# Tuning a minibinder against a B box-type domain-containing protein

A loop tyrosine, set among charged neighbors, is the most distinctive residue of the site on this B box-type domain-containing protein. Acidic side chains lie along that loop and on a nearby helix, and the starting binder is a helical design of 70 residues. Every structure and outcome here is computed, and nothing has been measured experimentally.

Target sequence: MIKEEKRTQQISVYHRHCDVCDKEIPKGMLCSRAVCEICGIDLCESCIGFEVNTSGDYREVYCKSCWDIGEQYRPAIHLLESSIDKLYEKWHKECKENNEDEKS

Starting binder: QAEALMRARSFLRAAQNDEIPSQPFHRLVYSDLERLRAQGHPKARKYLRIFKLAARRVQRLDPNYELAFQ

Modelled complex:
């Protein structure tokens, strides 16, 4: 004989709210929850200050406040990155020229 | 090198989904990326930067999570 028993159990249901506008962030099967990389606040899509293109492997987002503070640093960061790339190019070019000279 | 970048992407996706990768896997990914950087791999610097962001996100979820790069 099979008998059925029904029980009521309390479970926690969590709701995310945008830390900028306080609107509830919709739940879904998303791999792309928006959290500021610097301060860790939750962001709805309309409150994202800036999103960096990272080829889809990771959603890199910043709140407006953190992004705006970074404005004074970004030109220098860009120049340093370009300088590193130029050094790699020079190293590789010199190696290729040396190999060609040795074969000739 | 392809396998190292595949593992790094797996770590990034896990962090994005609010999952907590194992400590040995975290250390393996860091070690792989640092090795690729030392070897001059053209993608290593970008992957290391993003990996560190992802790892700090994991640490926000689990304050006891140890960062390999400190």
């Amino acid at each position: 004989m099979i008998k059925e028993e029904k029980r009521t159990q309390q479970i926690s249901v969590y709701h995310r709210h945008c830390d900028v506008c306080d609107k509830e962030i919709p739940k879904g099967m998303l791999c792309s929850r928006a959290v500021c990389e610097i301060c860790g606040i939750d962001l709805c899509e309309s409150c994202i200050g800036f999103e960096v293109n990272t080829s889809g492997d990771y959603r890199e987002v910043y709140c407006k406040s953190c992004w705006d503070i970074g404005e004074q640093y970004r030109p220098a960061i860009h120049l340093l990155e370009s300088s590193i790339d130029k050094l790699y190019e020079k190293w590789h070019k010199e190696c290729k020229e040396n190999n060609e000279d040795e074969k000739s | 090198q392809a396998e190292a970048l595949m593992r790094a992407r797996s770590f990034l996706r896990a962090a994005q989904n609010d999952e907590i990768p194992s400590q040995p896997f975290h250390r393996l990914v860091y070690s792989d990326l640092e090795r690729l950087r030392a070897q001059g791999h053209p993608k290593a610097r970008k992957y290391l930067r993003i990996f560190k962001l992802a790892a700090r996100r994991v640490q926000r979820l689990d304050p006891n999570y140890e960062l390999a790069f400190q």

At the start, binder helices 1 and 3 both touch that tyrosine, target Y58, and helix 3 also reaches target I84 and D85. Substitutions always refer to the binder. Each variant is built on and compared with the reference, meaning the best design so far.

## 1. R45E

Binder R45, in helix 3, packs against target I84 and forms a salt bridge with D85. Changing it to glutamate is computed to be strongly unfavorable, and no reliable binding pose emerges. The likely cause is charge reversal: a carboxylate now faces an acidic helix that the arginine complemented.

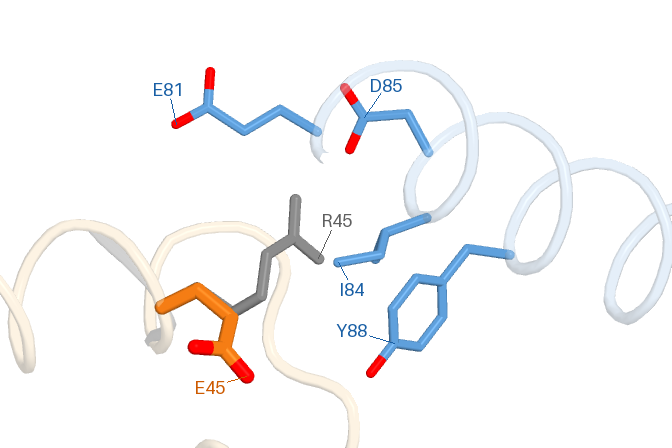
R45E, laid onto the earlier pose near target E81, I84, D85 and Y88, with the old side chain gray, the new one orange and target residues blue. Dashes in these pictures mark polar contacts in a single prediction; the text goes by what most predictions agree on, which may be fewer bonds.

## 2. L5V

Binder L5 sits in helix 1 without a persistent target contact. Shortening it to valine is computed to be neutral. V5 also stays clear of the target, which probably explains the indifference, although binder R57 picks up packing against target Y58.

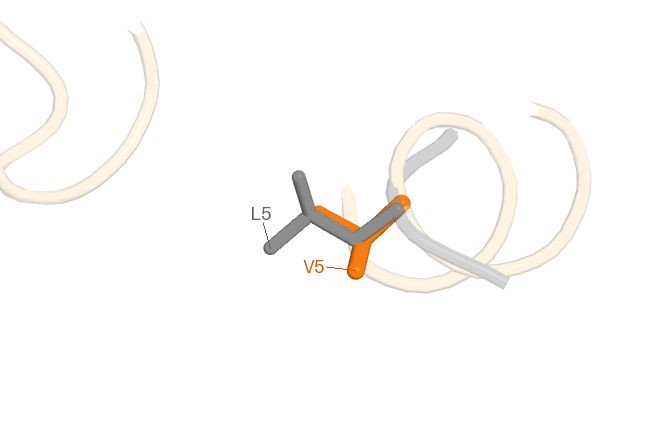
L5V, with no target residue close enough to draw.

## 3. Q16N

Binder Q16, in helix 1, rests against target S32, Y58 and R59 and hydrogen bonds to the backbone of R33 and R59. With asparagine here, the computed result is essentially unchanged.

The shorter amide keeps the Y58 packing and the R59 backbone bond. Elsewhere, binder R13 gains packing on target D57 and binder R57 on target Y58, while binder L12 loses Y58. These gains and losses may cancel. The starting design remains the reference.

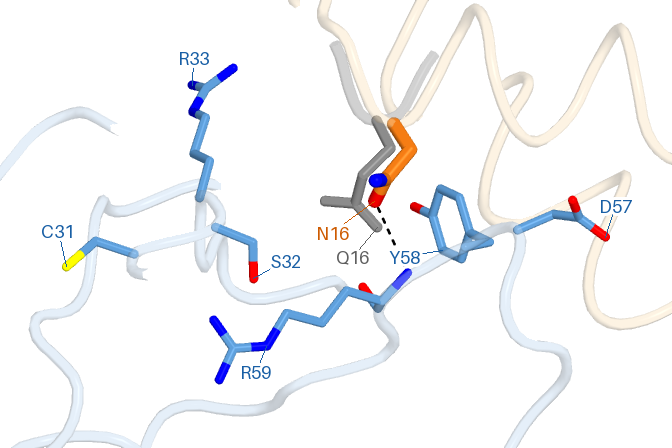
Q16N beside target S32, R33, Y58 and R59.

## 4. R9K, Q16W and R49K

Binder R9 in helix 1 touches target D57, binder Q16 bonds to the target backbone, and binder R49 in helix 3 pairs with target E60. The combination is computed to be unfavorable.

Both lysines preserve those contacts. W16 lies against target R33, Y58 and R59 and makes a backbone hydrogen bond with R33, but the bond to R59 is gone. Losing the amide may matter, though the lysines could share the cost.

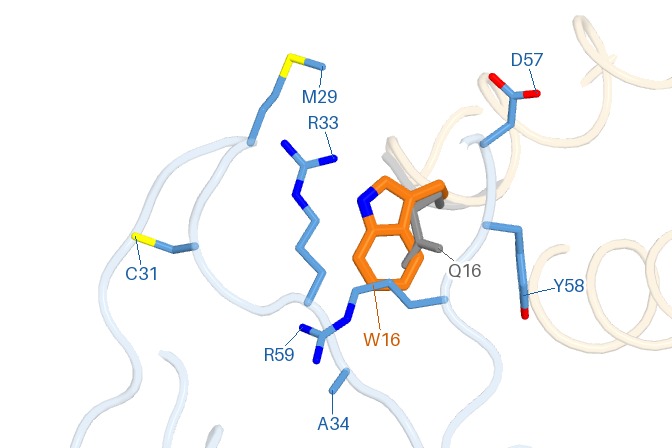
Q16W among target R33, D57, Y58 and R59.

## 5. S10I

Binder S10, in helix 1, has no lasting contact with the target. Isoleucine is computed to make little difference. It finds no partner either, so the added hydrophobic surface presumably goes unused. Binder Q16 loses its bond to the target R33 backbone at no evident cost.

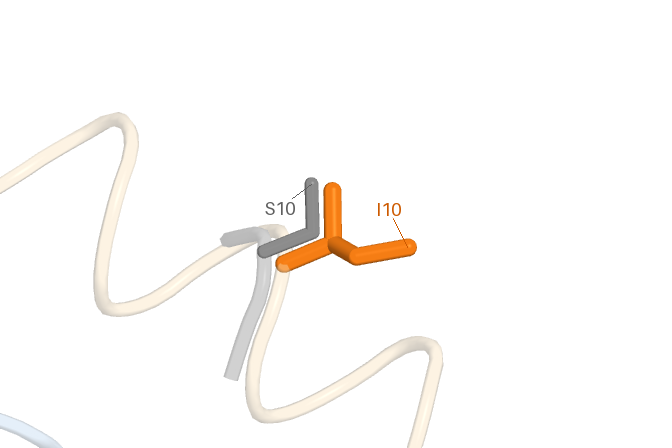
S10I, with no target residue within drawing range.

## 6. S31R

Binder S31 lies in helix 2, out of steady contact with the target. The computed effect of arginine is neutral, and the new side chain engages nothing on the target. Even against an acidic site, extra positive charge seems to need a partner within reach.

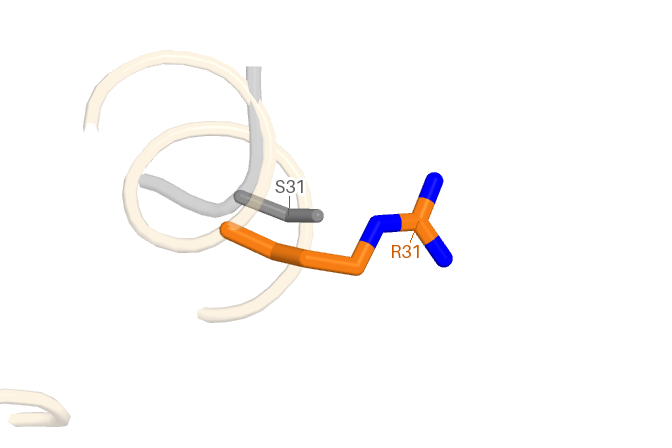
S31R, with no target residue near enough to show.

## 7. L12V, L53F and A54S

Binder L12 in helix 1 leans on target D57 and Y58. In helix 3, L53 lies against target E37 and E60, and A54 against Y58. Together these substitutions are computed to be highly unfavorable, leaving no dependable pose.

Valine shortens one packing group, phenylalanine enlarges another, and serine puts a hydroxyl by the tyrosine. Any of them could disturb the fit.

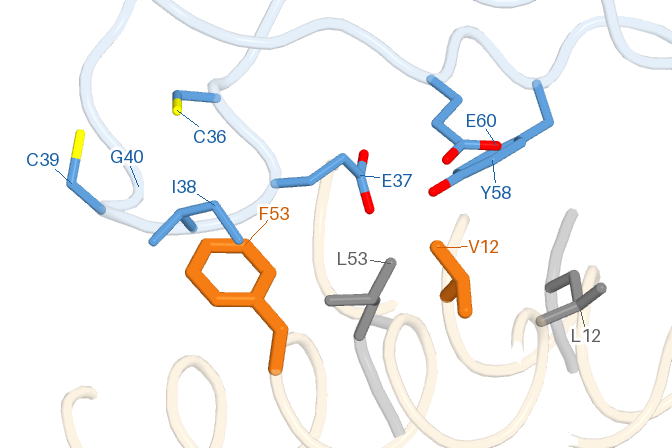
L53F and L12V, with target E37, G40, Y58 and E60.

## 8. R13D, K46S and R49H

Binder R13 in helix 1 forms a salt bridge with target D57, and binder R49 with target E60. Binder K46, in helix 3, only grazes target N53, T54 and S55. This set is computed to be unfavorable.

D13 disengages, S46 just brushes target S55, and H49 offers E60 a hydrogen bond in place of the ion pair. Binder R9 and L12 also lose target D57. Weaker charge complementarity is a plausible explanation, with no single substitution isolated.

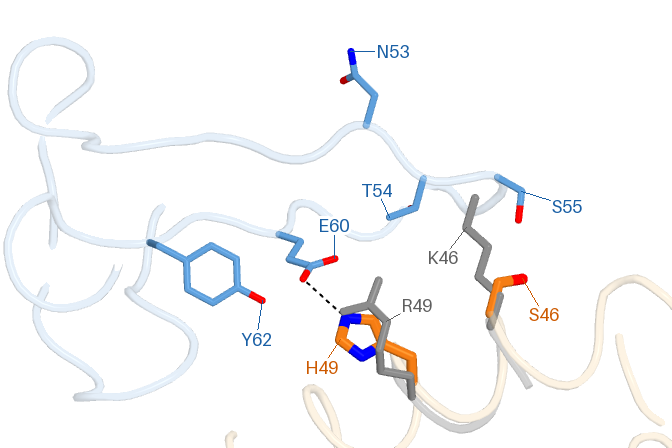
R49H and K46S near target N53, T54, S55, E60 and Y62.

## 9. L12Y, G40V and R60I

Binder L12 touches target D57 and Y58, the binder's loop residue G40 skims target Y88, and binder R60 in helix 3 rests on the target's own G40. The computed outcome is strongly unfavorable, with no trustworthy pose.

Tyrosine might crowd the target loop, valine might strain the binder loop, and isoleucine lacks arginine's reach. The variant cannot separate these possibilities.

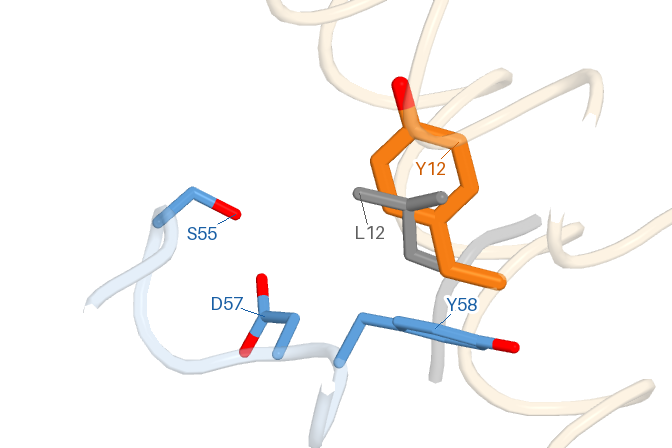
L12Y beside target S55, D57 and Y58.

## 10. R49F, L53N and R60L

All of these lie in helix 3, where binder R49 pairs with target E60, binder L53 touches target E37 and E60, and binder R60 meets target G40. Overall, the change is computed to be neutral.

F49 and L60 lose steady contact, while N53 hydrogen bonds to the target E37 backbone. The pose shifts, moving binder R9 from target D57 to Y58. That rearrangement may compensate for the missing salt bridge. The reference is kept.

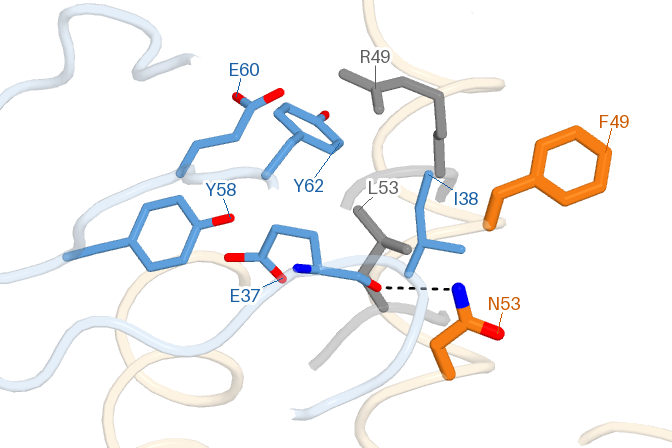
L53N and R49F near target E37, Y58, E60 and Y62.

## 11. R13K, R45E and L61F

Binder R13 pairs with target D57, binder R45 engages target I84 and D85, and binder L61 in helix 3 glances off target R33. This variant is computed to be very unfavorable.

K13 and F61 have no stable partners, and E45 only grazes target Y88. R45E is severely costly by itself, so it could account for the result, though lysine also fails to hold D57.

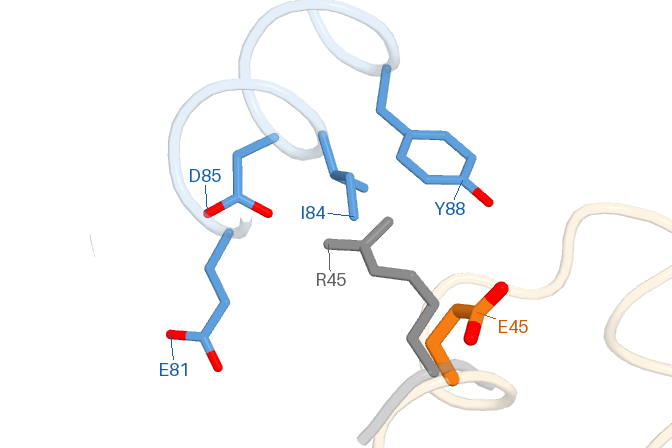
R45E facing target E81, I84, D85 and Y88.

## 12. Q16N, K43G and E66P

Binder Q16 contacts target S32, R33, Y58 and R59, whereas the binder's loop residues K43 and E66 have no steady partners. The combination is computed to be favorable and becomes the reference.

N16 again packs on target Y58 and bonds to the R59 backbone, and binder R13 and R57 gain the same packing as in variant 3. G43 and P66 stay off the target. Since Q16N alone is neutral, the loop substitutions probably contribute, perhaps through backbone conformation. The contacts do not explain the gain.

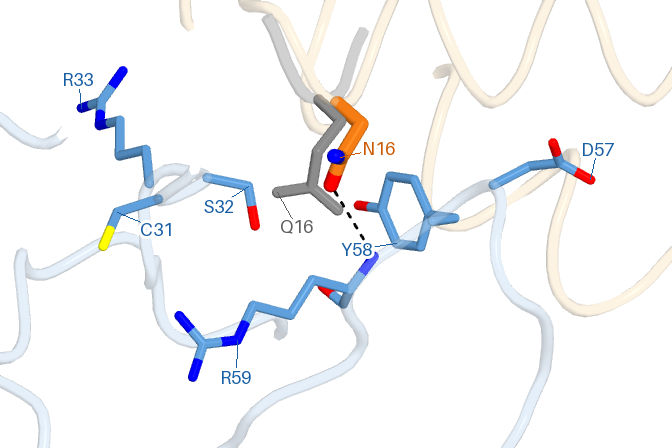
Q16N next to target S32, R33, D57, Y58 and R59.

## 13. R13N, N16S and K46T

In the new reference, binder R13 packs and pairs with target D57, and binder N16 holds target Y58 and the R59 backbone. Binder K46 has no regular partner. The substitutions are computed to be unfavorable as a group.

N13 and S16 only skim the target loop, and T46 remains unengaged. The shorter side chains in helix 1 probably cannot sustain the old interactions.

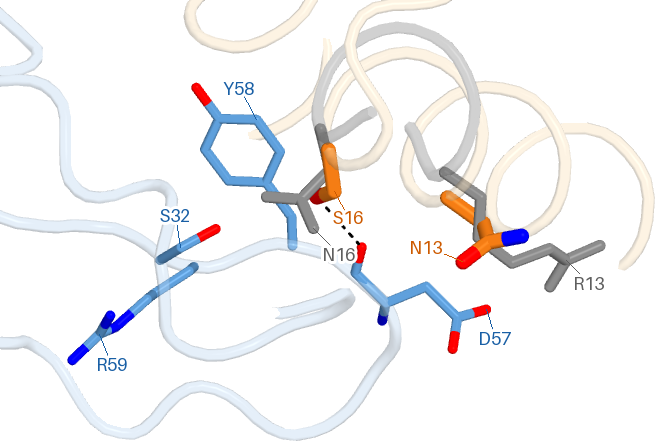
N16S and R13N by target S32, D57, Y58 and R59.

## 14. K46E

Binder K46 follows R45 in helix 3 and makes no steady target contact. Reversing its charge is computed to be favorable, and this variant takes over as the reference.

E46 has no steady target partner either, but binder R45 gains a salt bridge with target E81, while binder L12 loses target Y58. The benefit looks indirect: glutamate may ease repulsion along this basic helix or help orient its neighboring arginines.

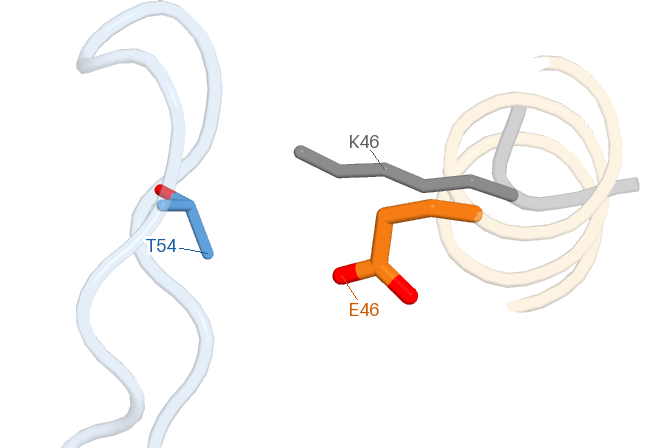
K46E near target T54.

## 15. R49M

Binder R49 forms a salt bridge with target E60. Methionine, long but uncharged, is computed to be strongly unfavorable, and the pose becomes uncertain.

This suggests that the present binding arrangement relies on the ion pair. Variant 10 tolerates its loss, but with other substitutions and a shifted pose.

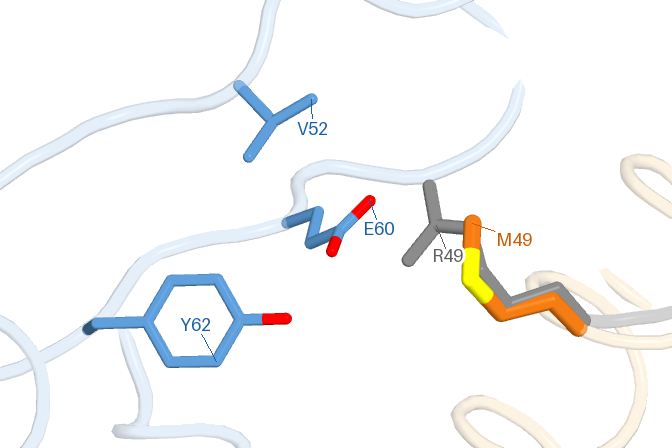
R49M, laid onto the earlier pose beside target V52, E60 and Y62.

## 16. L53R

Binder L53 packs against target E37 and E60. The computed effect of placing arginine here is highly unfavorable.

R53 keeps the E37 packing and hydrogen bonds to target Y62, but loses E60 and forms no salt bridge with either glutamate. The position may suit a compact side chain, consistent with the tolerated asparagine in variant 10. Nearby acids do not guarantee that an arginine can pair with them.

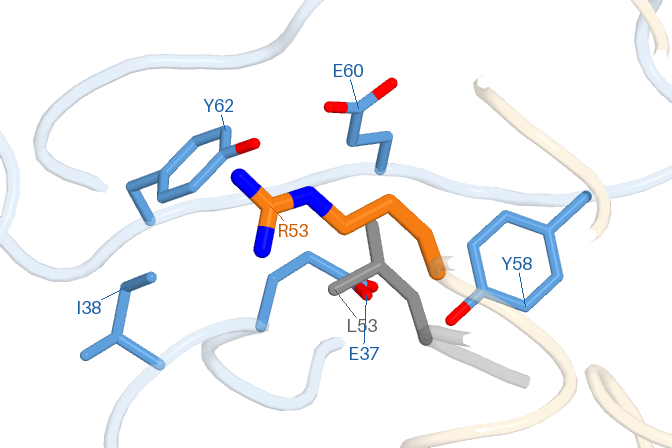
L53R among target E37, Y58, E60 and Y62.

## 17. D18E, A38R and L53R

The binder's loop residue D18 has no steady partner in this reference. Binder A38 in helix 2 lightly touches target Y88 and W91, and binder L53 lies on target E37 and E60. The set is computed to be strongly unfavorable, without a credible pose.

L53R alone does comparable damage, so little can be inferred about the other substitutions.

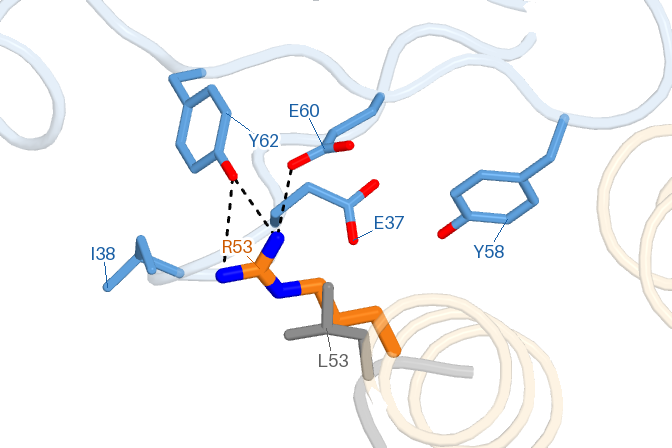
L53R with target E37, I38, Y58, E60 and Y62.

## 18. R37Q, L53H and R60K

Binder R37 in helix 2 makes a backbone hydrogen bond with target Y88. Binder L53 touches target E37 and E60, and binder R60 rests on target G40. Together, the substitutions are computed to be unfavorable.

Q37 retains the backbone bond, and K60 bonds to the target G40 backbone. H53 packs on target E37 and Y58 and bonds to Y62, but loses E60. The resemblance to L53R makes histidine a suspect, though it is not tested alone.

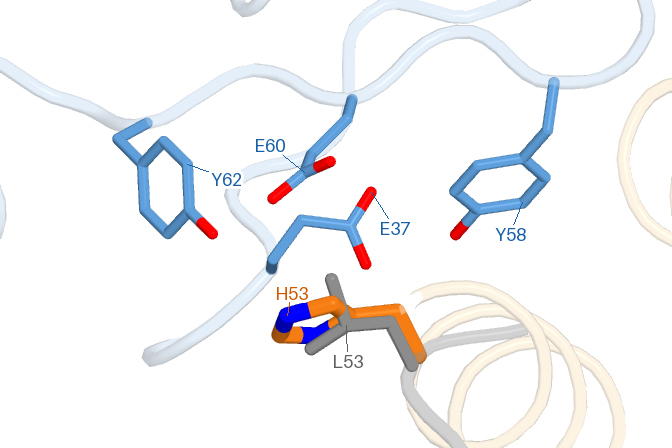
L53H beside target E37, Y58, E60 and Y62.

## The best design

Variant 14 is the best overall, carrying Q16N, K43G, K46E and E66P. It is computed to be much more favorable than the start, with a confidently predicted interface.

Final binder: QAEALMRARSFLRAANNDEIPSQPFHRLVYSDLERLRAQGHPGAREYLRIFKLAARRVQRLDPNYPLAFQ

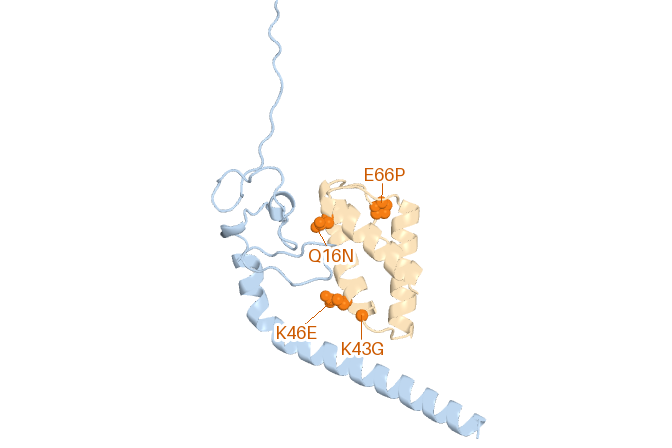
The final complex, with the target pale blue, the binder pale orange and side chains that differ from the start as orange spheres.

## What this target wants

The predictions favor arginines positioned to meet particular acids. The clearest cases are binder R45, against target E81, I84 and D85, and binder R49, against target E60. Binder R9 and R13 pair with target D57, although the evidence for keeping them comes only from combined substitutions.

Around target Y58, the modelled interface uses packing from binder I50, A54 and R57, plus an amide at binder position 16 that bonds to the target R59 backbone. Leucines at binder positions 12 and 53 fit against target D57 and E37/E60, respectively. Binder R60 rests on target G40, and binder R37 and Q39 add backbone hydrogen bonds with target Y88 and H92.

The predictions argue against an acid at binder position 45, an uncompensated loss of charge at 49, and arginine at 53, with weaker evidence against rings there. They also favor changes outside direct contact: glutamate at 46, and glycine at 43 with proline at 66, a pair tested only alongside Q16N.